# Designing a nanobody against ThiS

The target is the thiamine biosynthesis protein ThiS from Sedimenticola.

Target sequence: MNIFVNDEETRIEPGQTLASLLADLTGGRPVAVAVNDTVIRQDEWPDYRLQEQDRVLVIAPVQGG

Starting nanobody, numbered sequentially along the chain: QVQLVESGGGLVQAGGSLRLSCGASGTTLSNYYVGWYRQASGKQRELVASIDIYGSIKYADSVKGRFTISRDNAKNTVYLQMNSLKPEDTAVYYCKAATNLEGVLTLYWGQGTQVTVSS

A model of the two together, with the target as the first chain:
């Protein structure tokens, strides 16, 4: 199934969780995440199942410029 | 409070150009992801162009070569230059800005600006 990660179309396994996606993308580095403009807290990531055409925004912390 | 204000929309003939502006008050956009989205009547909102906090730029395939996103940190503004406009570009255009400040994702939308391209 296809989703968007930071505006790039991305193919994922059907039923893949947000936690699994982010582990692959970030290597465990800290990020904040929104799905379809809703901020998803880190404790919700393991239970958040991605859907076709979800828009995932993954933002690393601001480092002062 | 942070506010985003889009401007520059209007009515233009096909083949024409418009420049949209997304200005911010209450914050500095240089630390933000900023995306331009559009929603035509009866359709879902779609990405047009975005620029991330590192300056990486993405475009929808339908606008590549015609639209250019840019950031002017001195004016605290992100622009969308739209050239070679087509009737299918008719939509309300929205800017979205997002940043991760100390682990907290902050996300804002503007109110939108109408772009109408006549054939």
């Amino acid at each position: 199934m296809n989703i968007f990660v930071n505006d790039e179309e991305t193919r994922i396994e059907p039923g893949q969780t947000l936690a699994s996606l982010l582990a692959d993308l970030t290597g465990g580095r800290p990020v904040a995440v929104a799905v379809n403009d809703t901020v998803i807290r880190q404790d919700e990531w393991p239970d958040y199942r991605l859907q076709e055409q979800d828009r995932v925004l993954v933002i690393a912390p601001v480092q002062g410029g | 409070q942070v506010q985003l204000v889009e401007s520059g929309g209007g009515l233009v003939q096909a083949g024409g150009s418009l420049r949209l502006s997304c200005g911010a008050s209450g914050t500095t956009l240089s630390n933000y992801y900023v995306g331009w989205y559009r929603q035509a009547s009866g359709k879902q909102r779609e990405l047009v162009a975005s620029i991330d906090i590192y300056g990486s730029i993405k475009y929808a395939d339908s606008v590549k070569g015609r639209f250019t996103i840019s950031r002017d940190n001195a004016k605290n503004t992100v622009y969308l230059q739209m050239n070679s406009l087509k009737p299918e570009d008719t939509a309300v255009y929205y800017c979205k800005a997002a940043t991760n400040l100390e682990g907290v994702l902050t996300l804002y939308w503007g109110q939108g600006t109408q772009v109408t391209v006549s054939s």

All structures and binding effects described here are computed, and none has been measured.

## CDR2 and the target's loops

The binder's I53, in CDR2, only grazes the target's A60. Does the nanobody bind better with I to S at position 53?

Prediction: No, worse, so the starting design stays. S53 has no lasting contact. The binder's Y33 and Y54 gain contacts around the target's I59 to P61, while several contacts with the target's D7 disappear. This suggests that the binder shifts away from D7.

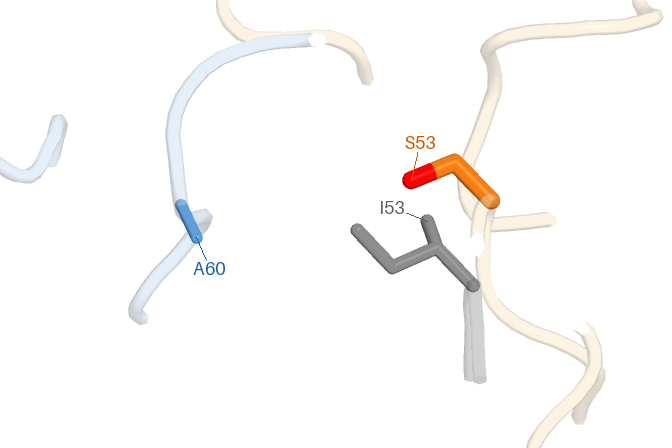
I to S at position 53 beside the target's A60, with the old side chain gray, the new one orange and target residues blue. Only one of the repeated predictions is pictured each time, with dashes for its possible hydrogen bonds; some don't hold up in repeat predictions, and the text doesn't count them.

The binder's S50, also in CDR2, hydrogen-bonds to the target's D7. Would S to Y at position 50 make a stronger or a weaker candidate?

Prediction: Weaker, it seems, and the variant is dropped. It has no reliable placement on the target. A rigid aromatic ring may fit poorly beside D7.

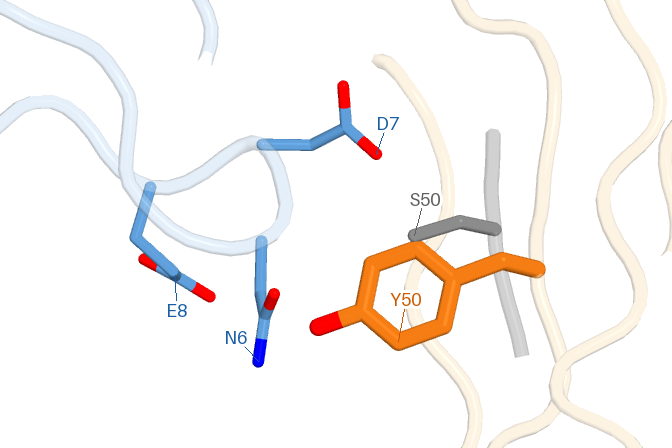
S to Y at position 50, with the target's N6, D7 and E8.

The binder's N100, in CDR3, lies against the target's A32, I59, A60 and P61 and hydrogen-bonds to the backbone of I59 and V62. Is a variant combining N to D at position 100 with I to S at position 53, near the target's A60, tighter or looser?

Prediction: Much looser, with no dependable binding arrangement, so neither mutation stays. The drop exceeds that of the position 53 mutation alone, which implicates D100. Aspartate lacks asparagine's hydrogen-bond donor and would put a charge against a largely nonpolar patch.

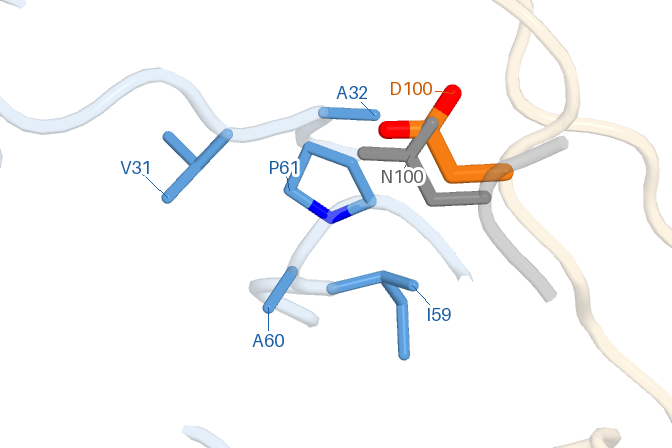
N to D at position 100, with the target's V31, A32, I59, A60 and P61.

Does binding rise after S to A at position 50, which removes the hydroxyl that bonds to the target's D7?

Prediction: No, it stays about flat, and serine is retained. A50 only brushes D7, but the binder's framework Y37 now touches it, and the binder's Y33 reaches the target's I59. The serine's hydrogen bond appears dispensable, perhaps because these contacts compensate.

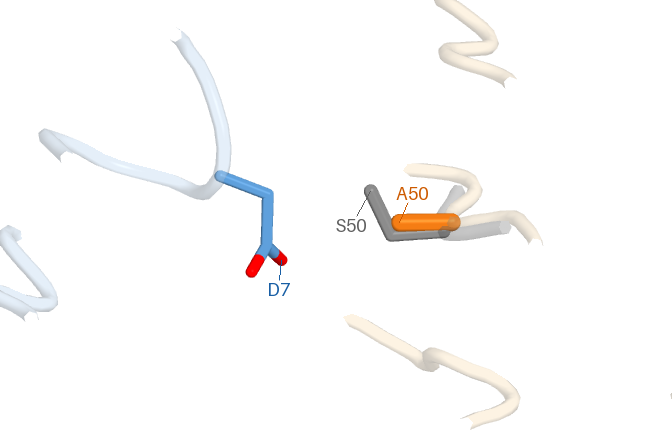
S to A at position 50, with the target's D7.

## CDR3, CDR1 and the target's strands and tail

The binder's L101, in CDR3, has no consistent contact with the target. Does L to R at position 101 give a stronger binder?

Prediction: Yes, stronger, and this becomes the best design so far. R101 rests against the target's V62, although the binder's L107 loses contact with the target's D37. No salt bridge appears, so the benefit may come from a longer side chain reaching the target's C-terminal tail.

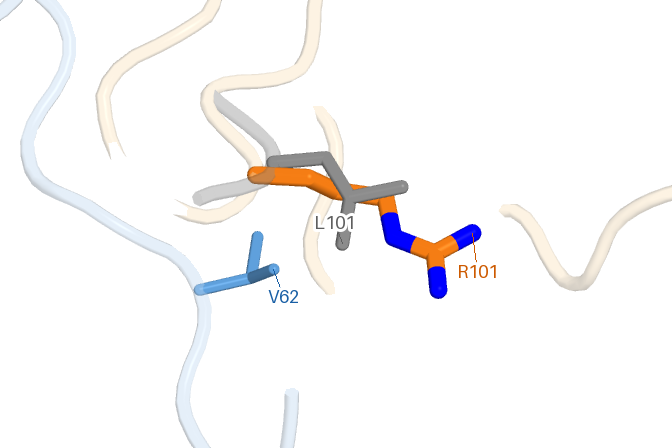
L to R at position 101, with the target's V62.

The binder's Y33, in CDR1, hydrogen-bonds to the target's D7 and leans on both D7 and L57. Does the nanobody bind better with Y to L at position 33?

Prediction: No, worse, so tyrosine stays. L33 makes no steady contact. The binder's Y37 gains a hydrogen bond to the target's D7, but the binder's S50 and K58 let go of it, and its K96 loses a salt bridge to the target's D37. Leucine probably lacks the reach and polar tip needed here.

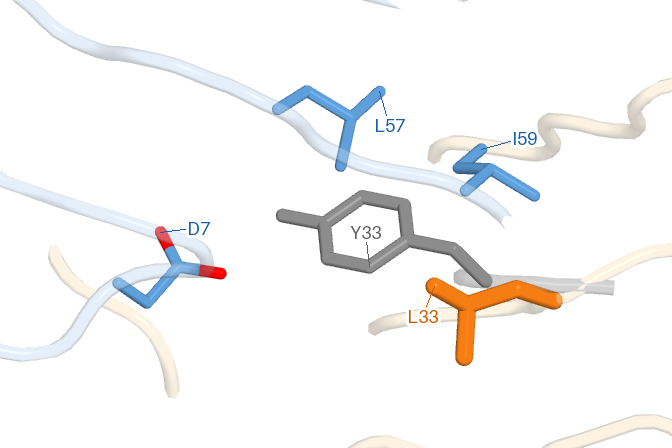
Y to L at position 33, with the target's D7, L57 and I59.

The binder's K58, in CDR2, touches the target's D7 and E8, while its N100 holds the stretch from I59 to V62. Would K to M at position 58 with N to G at position 100 make a stronger or a weaker candidate?

Prediction: Much weaker, it seems, and both are discarded. No convincing complex emerges. Methionine removes a positive charge beside two acids, and glycine removes a well-connected side chain. Either could be responsible.

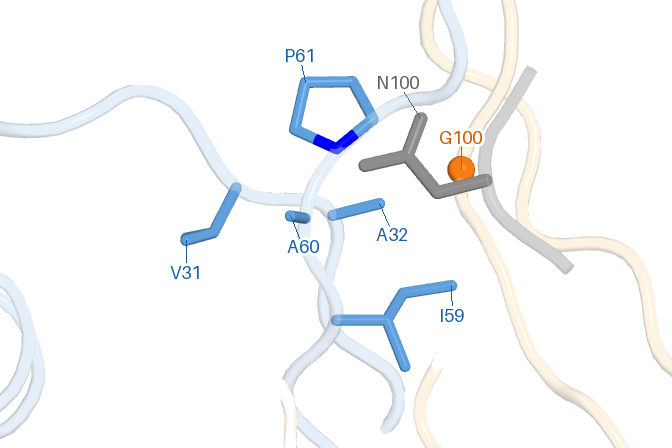
N to G at position 100, with the target's V31, A32, I59, A60 and P61.

The binder's N31, in CDR1, makes only light contact with the target's V62. Relative to the best design so far, is N to P at position 31 tighter or looser?

Prediction: Looser, so asparagine stays. P31 actually sits more closely against V62, so the contacts do not explain the loss. Proline may constrain the loop unfavorably.

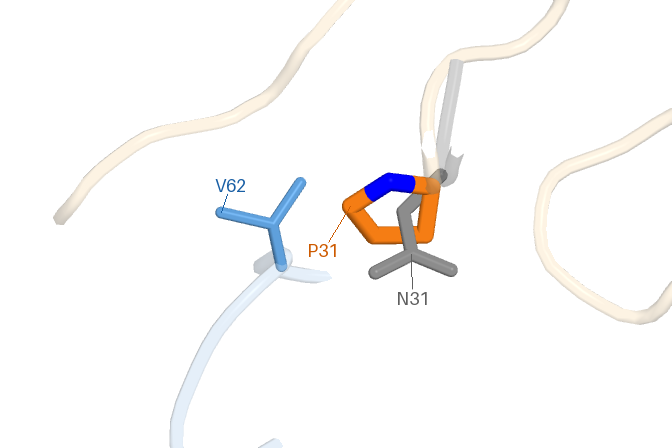
N to P at position 31, with the target's V62.

The binder's S50 bonds to the target's D7, and its K58 touches D7 and E8. Does binding rise after S to F at position 50 with K to I at position 58?

Prediction: No, it falls sharply, and the pair is rejected. The variant finds no well-defined position on the target. Two hydrophobic side chains facing an acidic patch are a likely mismatch, though their separate effects are unknown here.

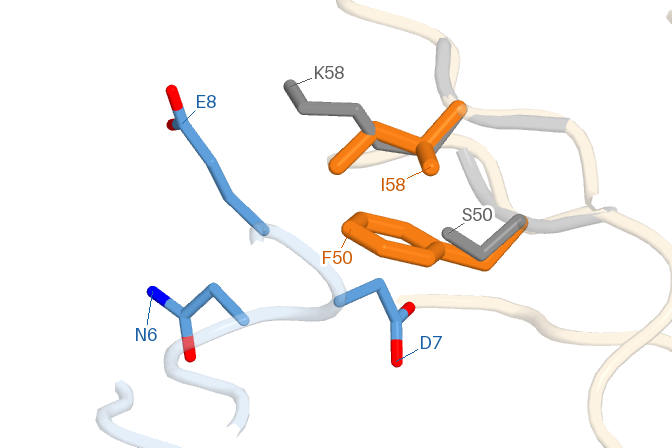
S to F at position 50 and K to I at position 58, laid onto the earlier design's pose, with the target's N6, D7 and E8.

In CDR3, the binder's R101 touches the target's V62, and its L105 covers the target's strand residues A32, V33, A34, V39 and I59. Does R to Y at position 101 with L to F at position 105 give a stronger binder?

Prediction: Yes, stronger, and both mutations are carried forward. Y101 lies along the target's V62, Q63 and G64, while F105 keeps leucine's contacts and adds the target's L57. The binder's E102 gains hydrogen bonds to the backbone of V62 and G64, and its L107 returns to the target's D37. Fuller coverage of the hydrophobic strands and a better hold on the tail could both contribute.

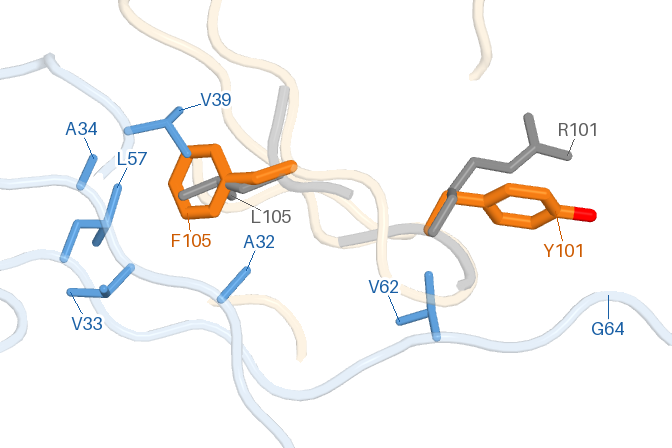
R to Y at position 101 and L to F at position 105, with the target's A32, V33, A34, V39, L57, V62 and G64.

The binder's Y33 still bonds to the target's D7 and touches L57. Does the nanobody bind better with Y to F at position 33?

Prediction: No, far worse, so the mutation is dropped. The binder's placement becomes uncertain. Only a hydroxyl has been removed, which suggests that its hydrogen bond to D7 is important.

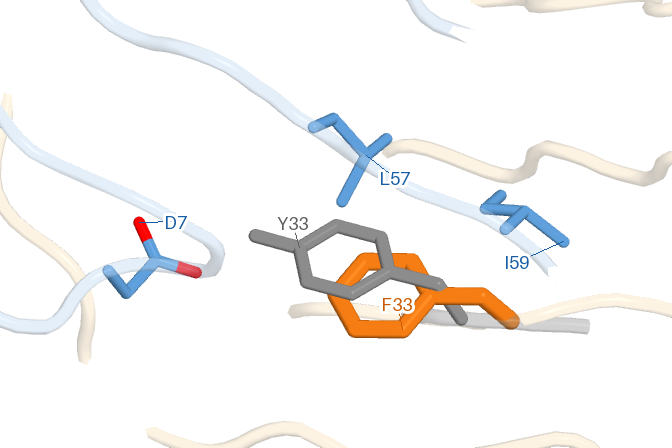
Y to F at position 33, with the target's D7, L57 and I59.

The binder's N100 bonds to the backbone of the target's I59 and, through its own backbone, to that of V62. Would N to P at position 100 make a stronger or a weaker candidate?

Prediction: Much weaker, it seems, with no trustworthy fit, so asparagine stays. Proline has neither a side-chain amide nor a backbone NH, and it may also distort CDR3. Like the aspartate and glycine variants, this points to a need for asparagine's hydrogen bonding.

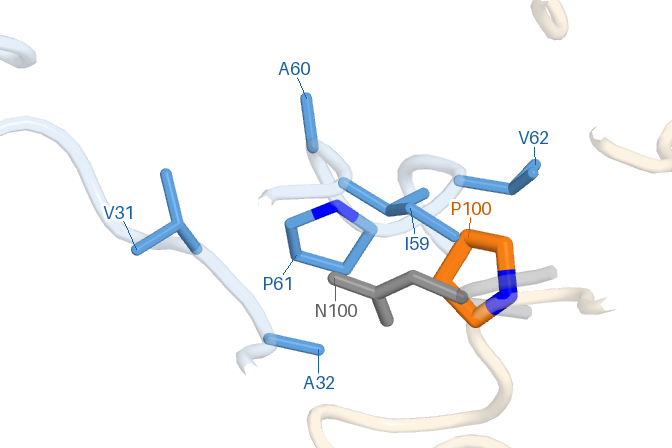
N to P at position 100, with the target's V31, A32, I59, A60, P61 and V62.

Is the nanobody tighter or looser with Y to W at position 33, where tyrosine spans the target's D7 and L57?

Prediction: Much looser, and tyrosine again stays. No reliable complex is modelled. Tryptophan can donate a hydrogen bond, but from a different point on a bulkier ring. Together with leucine and phenylalanine, it suggests that both tyrosine's shape and its hydroxyl matter.

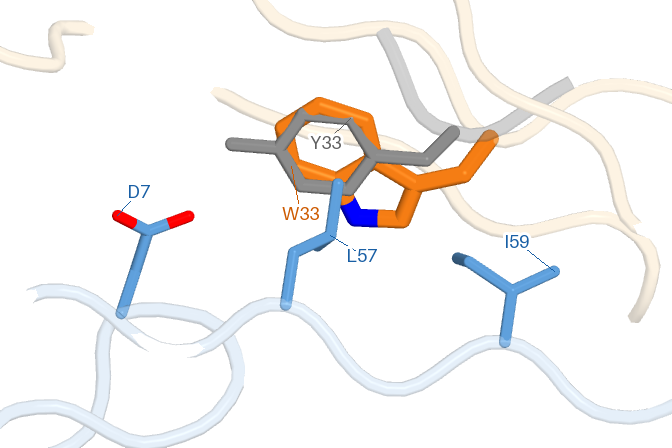
Y to W at position 33, with the target's D7, L57 and I59.

## The target's N6 to E8 patch and the rest of the site

The binder's S50 offers one hydrogen bond to the target's D7. Does binding rise after S to R at position 50?

Prediction: Yes, it rises, making this the best design so far. R50 forms a salt bridge with the target's E8, lies against D7 and hydrogen-bonds to the backbone of N6. The binder's Y33 also engages N6, and its Y37 touches D7. A long, flexible, positive side chain seems to suit this acidic patch, so size alone is unlikely to explain the aromatic results here.

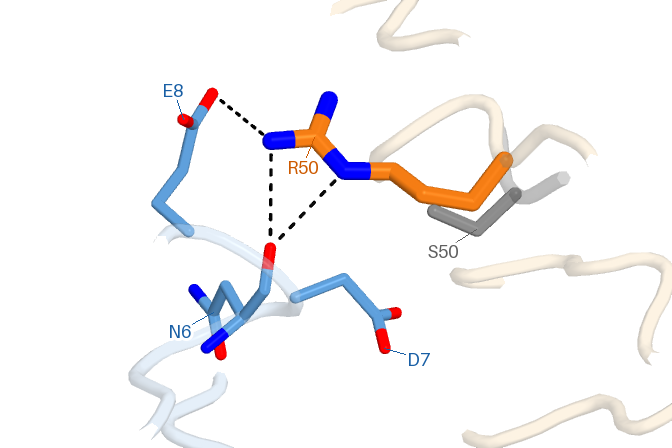
S to R at position 50, with the target's N6, D7 and E8.

The binder's R50 now engages the target's N6, D7 and E8. Does R to F at position 50 give a stronger binder?

Prediction: No, a far weaker one, so arginine is kept. The variant has no clear binding position. Phenylalanine can supply neither the salt bridge nor the hydrogen bond, and since alanine was tolerated earlier, the ring itself probably interferes too.

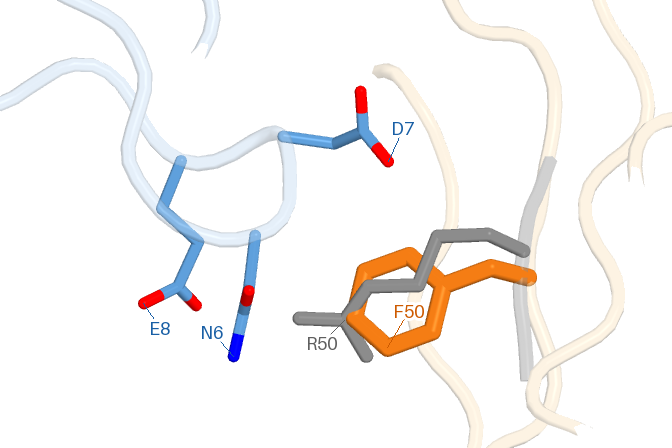
R to F at position 50, with the target's N6, D7 and E8.

The binder's Y54, in CDR2, skims the target's A60, and its F105 covers the hydrophobic strands. Does the nanobody bind better with Y to R at position 54 and F to Y at position 105?

Prediction: No, far worse, and neither is kept. R54 has no stable contact, and Y105 loses the target's L57 while keeping its other neighbors. A hydroxyl on this nonpolar surface may be costly, but the arginine could also contribute.

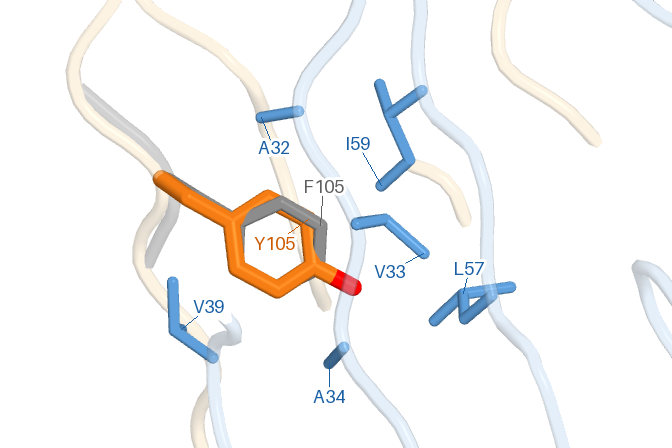
F to Y at position 105, with the target's A32, V33, A34, V39, L57 and I59.

In CDR2, the binder's D52 makes no regular contact, and its Y54 just reaches the target's A60. Would D to A at position 52 with Y to D at position 54 make a stronger or a weaker candidate?

Prediction: Neither; it seems equivalent, and the best design so far stands. Neither new residue holds the target. The binder's I53 moves from the target's I59 to V62, and its E102 loses contact with the target's Q63. Positions 52 and 54 appear peripheral.

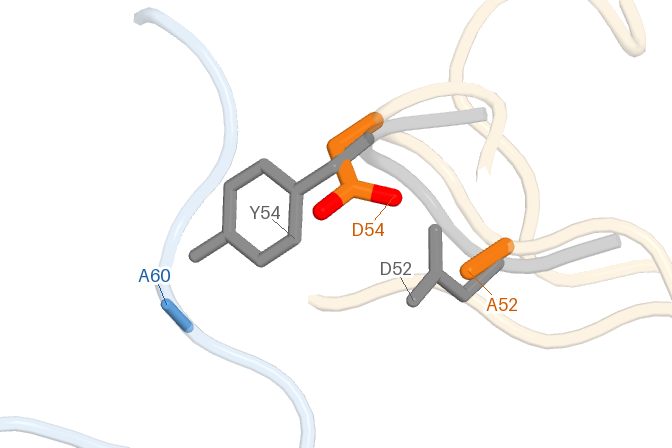
D to A at position 52 and Y to D at position 54, with the target's A60.

## What this target wants from a binder

The best design overall carries S to R at position 50, L to Y at position 101 and L to F at position 105. It is predicted to bind far better than the starting nanobody, with a confidently modelled interface.

Final sequence: QVQLVESGGGLVQAGGSLRLSCGASGTTLSNYYVGWYRQASGKQRELVARIDIYGSIKYADSVKGRFTISRDNAKNTVYLQMNSLKPEDTAVYYCKAATNYEGVFTLYWGQGTQVTVSS

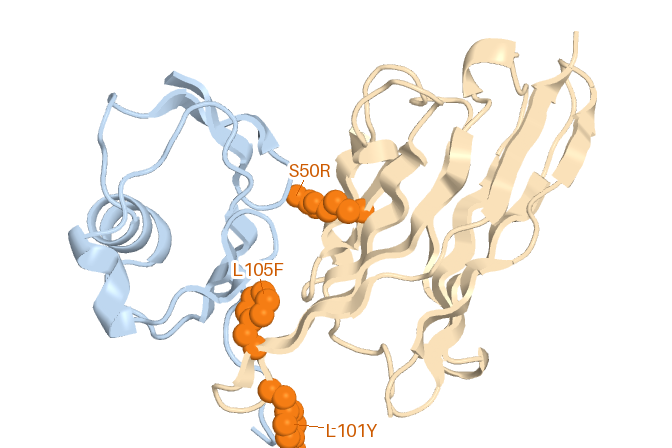
The whole final complex, with the target pale blue, the binder pale orange and side chains that differ from the start as orange spheres.

At the target's N6, D7 and E8, the predictions favor positive charge and well-placed hydrogen-bond donors. The binder's Y33 and R50 supply these, supported by Y37 and K58. The target's other acid at the site, D37, pairs with the binder's K96 and W109.

On the target's hydrophobic strands, the predictions favor a large nonpolar side chain at binder position 105, with phenylalanine in the best design. Along the target's I59 to Q63, they favor asparagine at binder position 100, with backbone pairing to the target's V62 from both N100 and E102. Arginine at binder position 101 helps on its own. Tyrosine there is tested only alongside F105, and its tail contacts do not persist in the final model.

The predictions argue against replacing the binder's Y33 or N100, placing aromatic rings at position 50, serine at 53 or proline at 31. Hydrophobic residues at 58 and tyrosine at 105 also warrant caution, although each fares poorly only in combination with another mutation.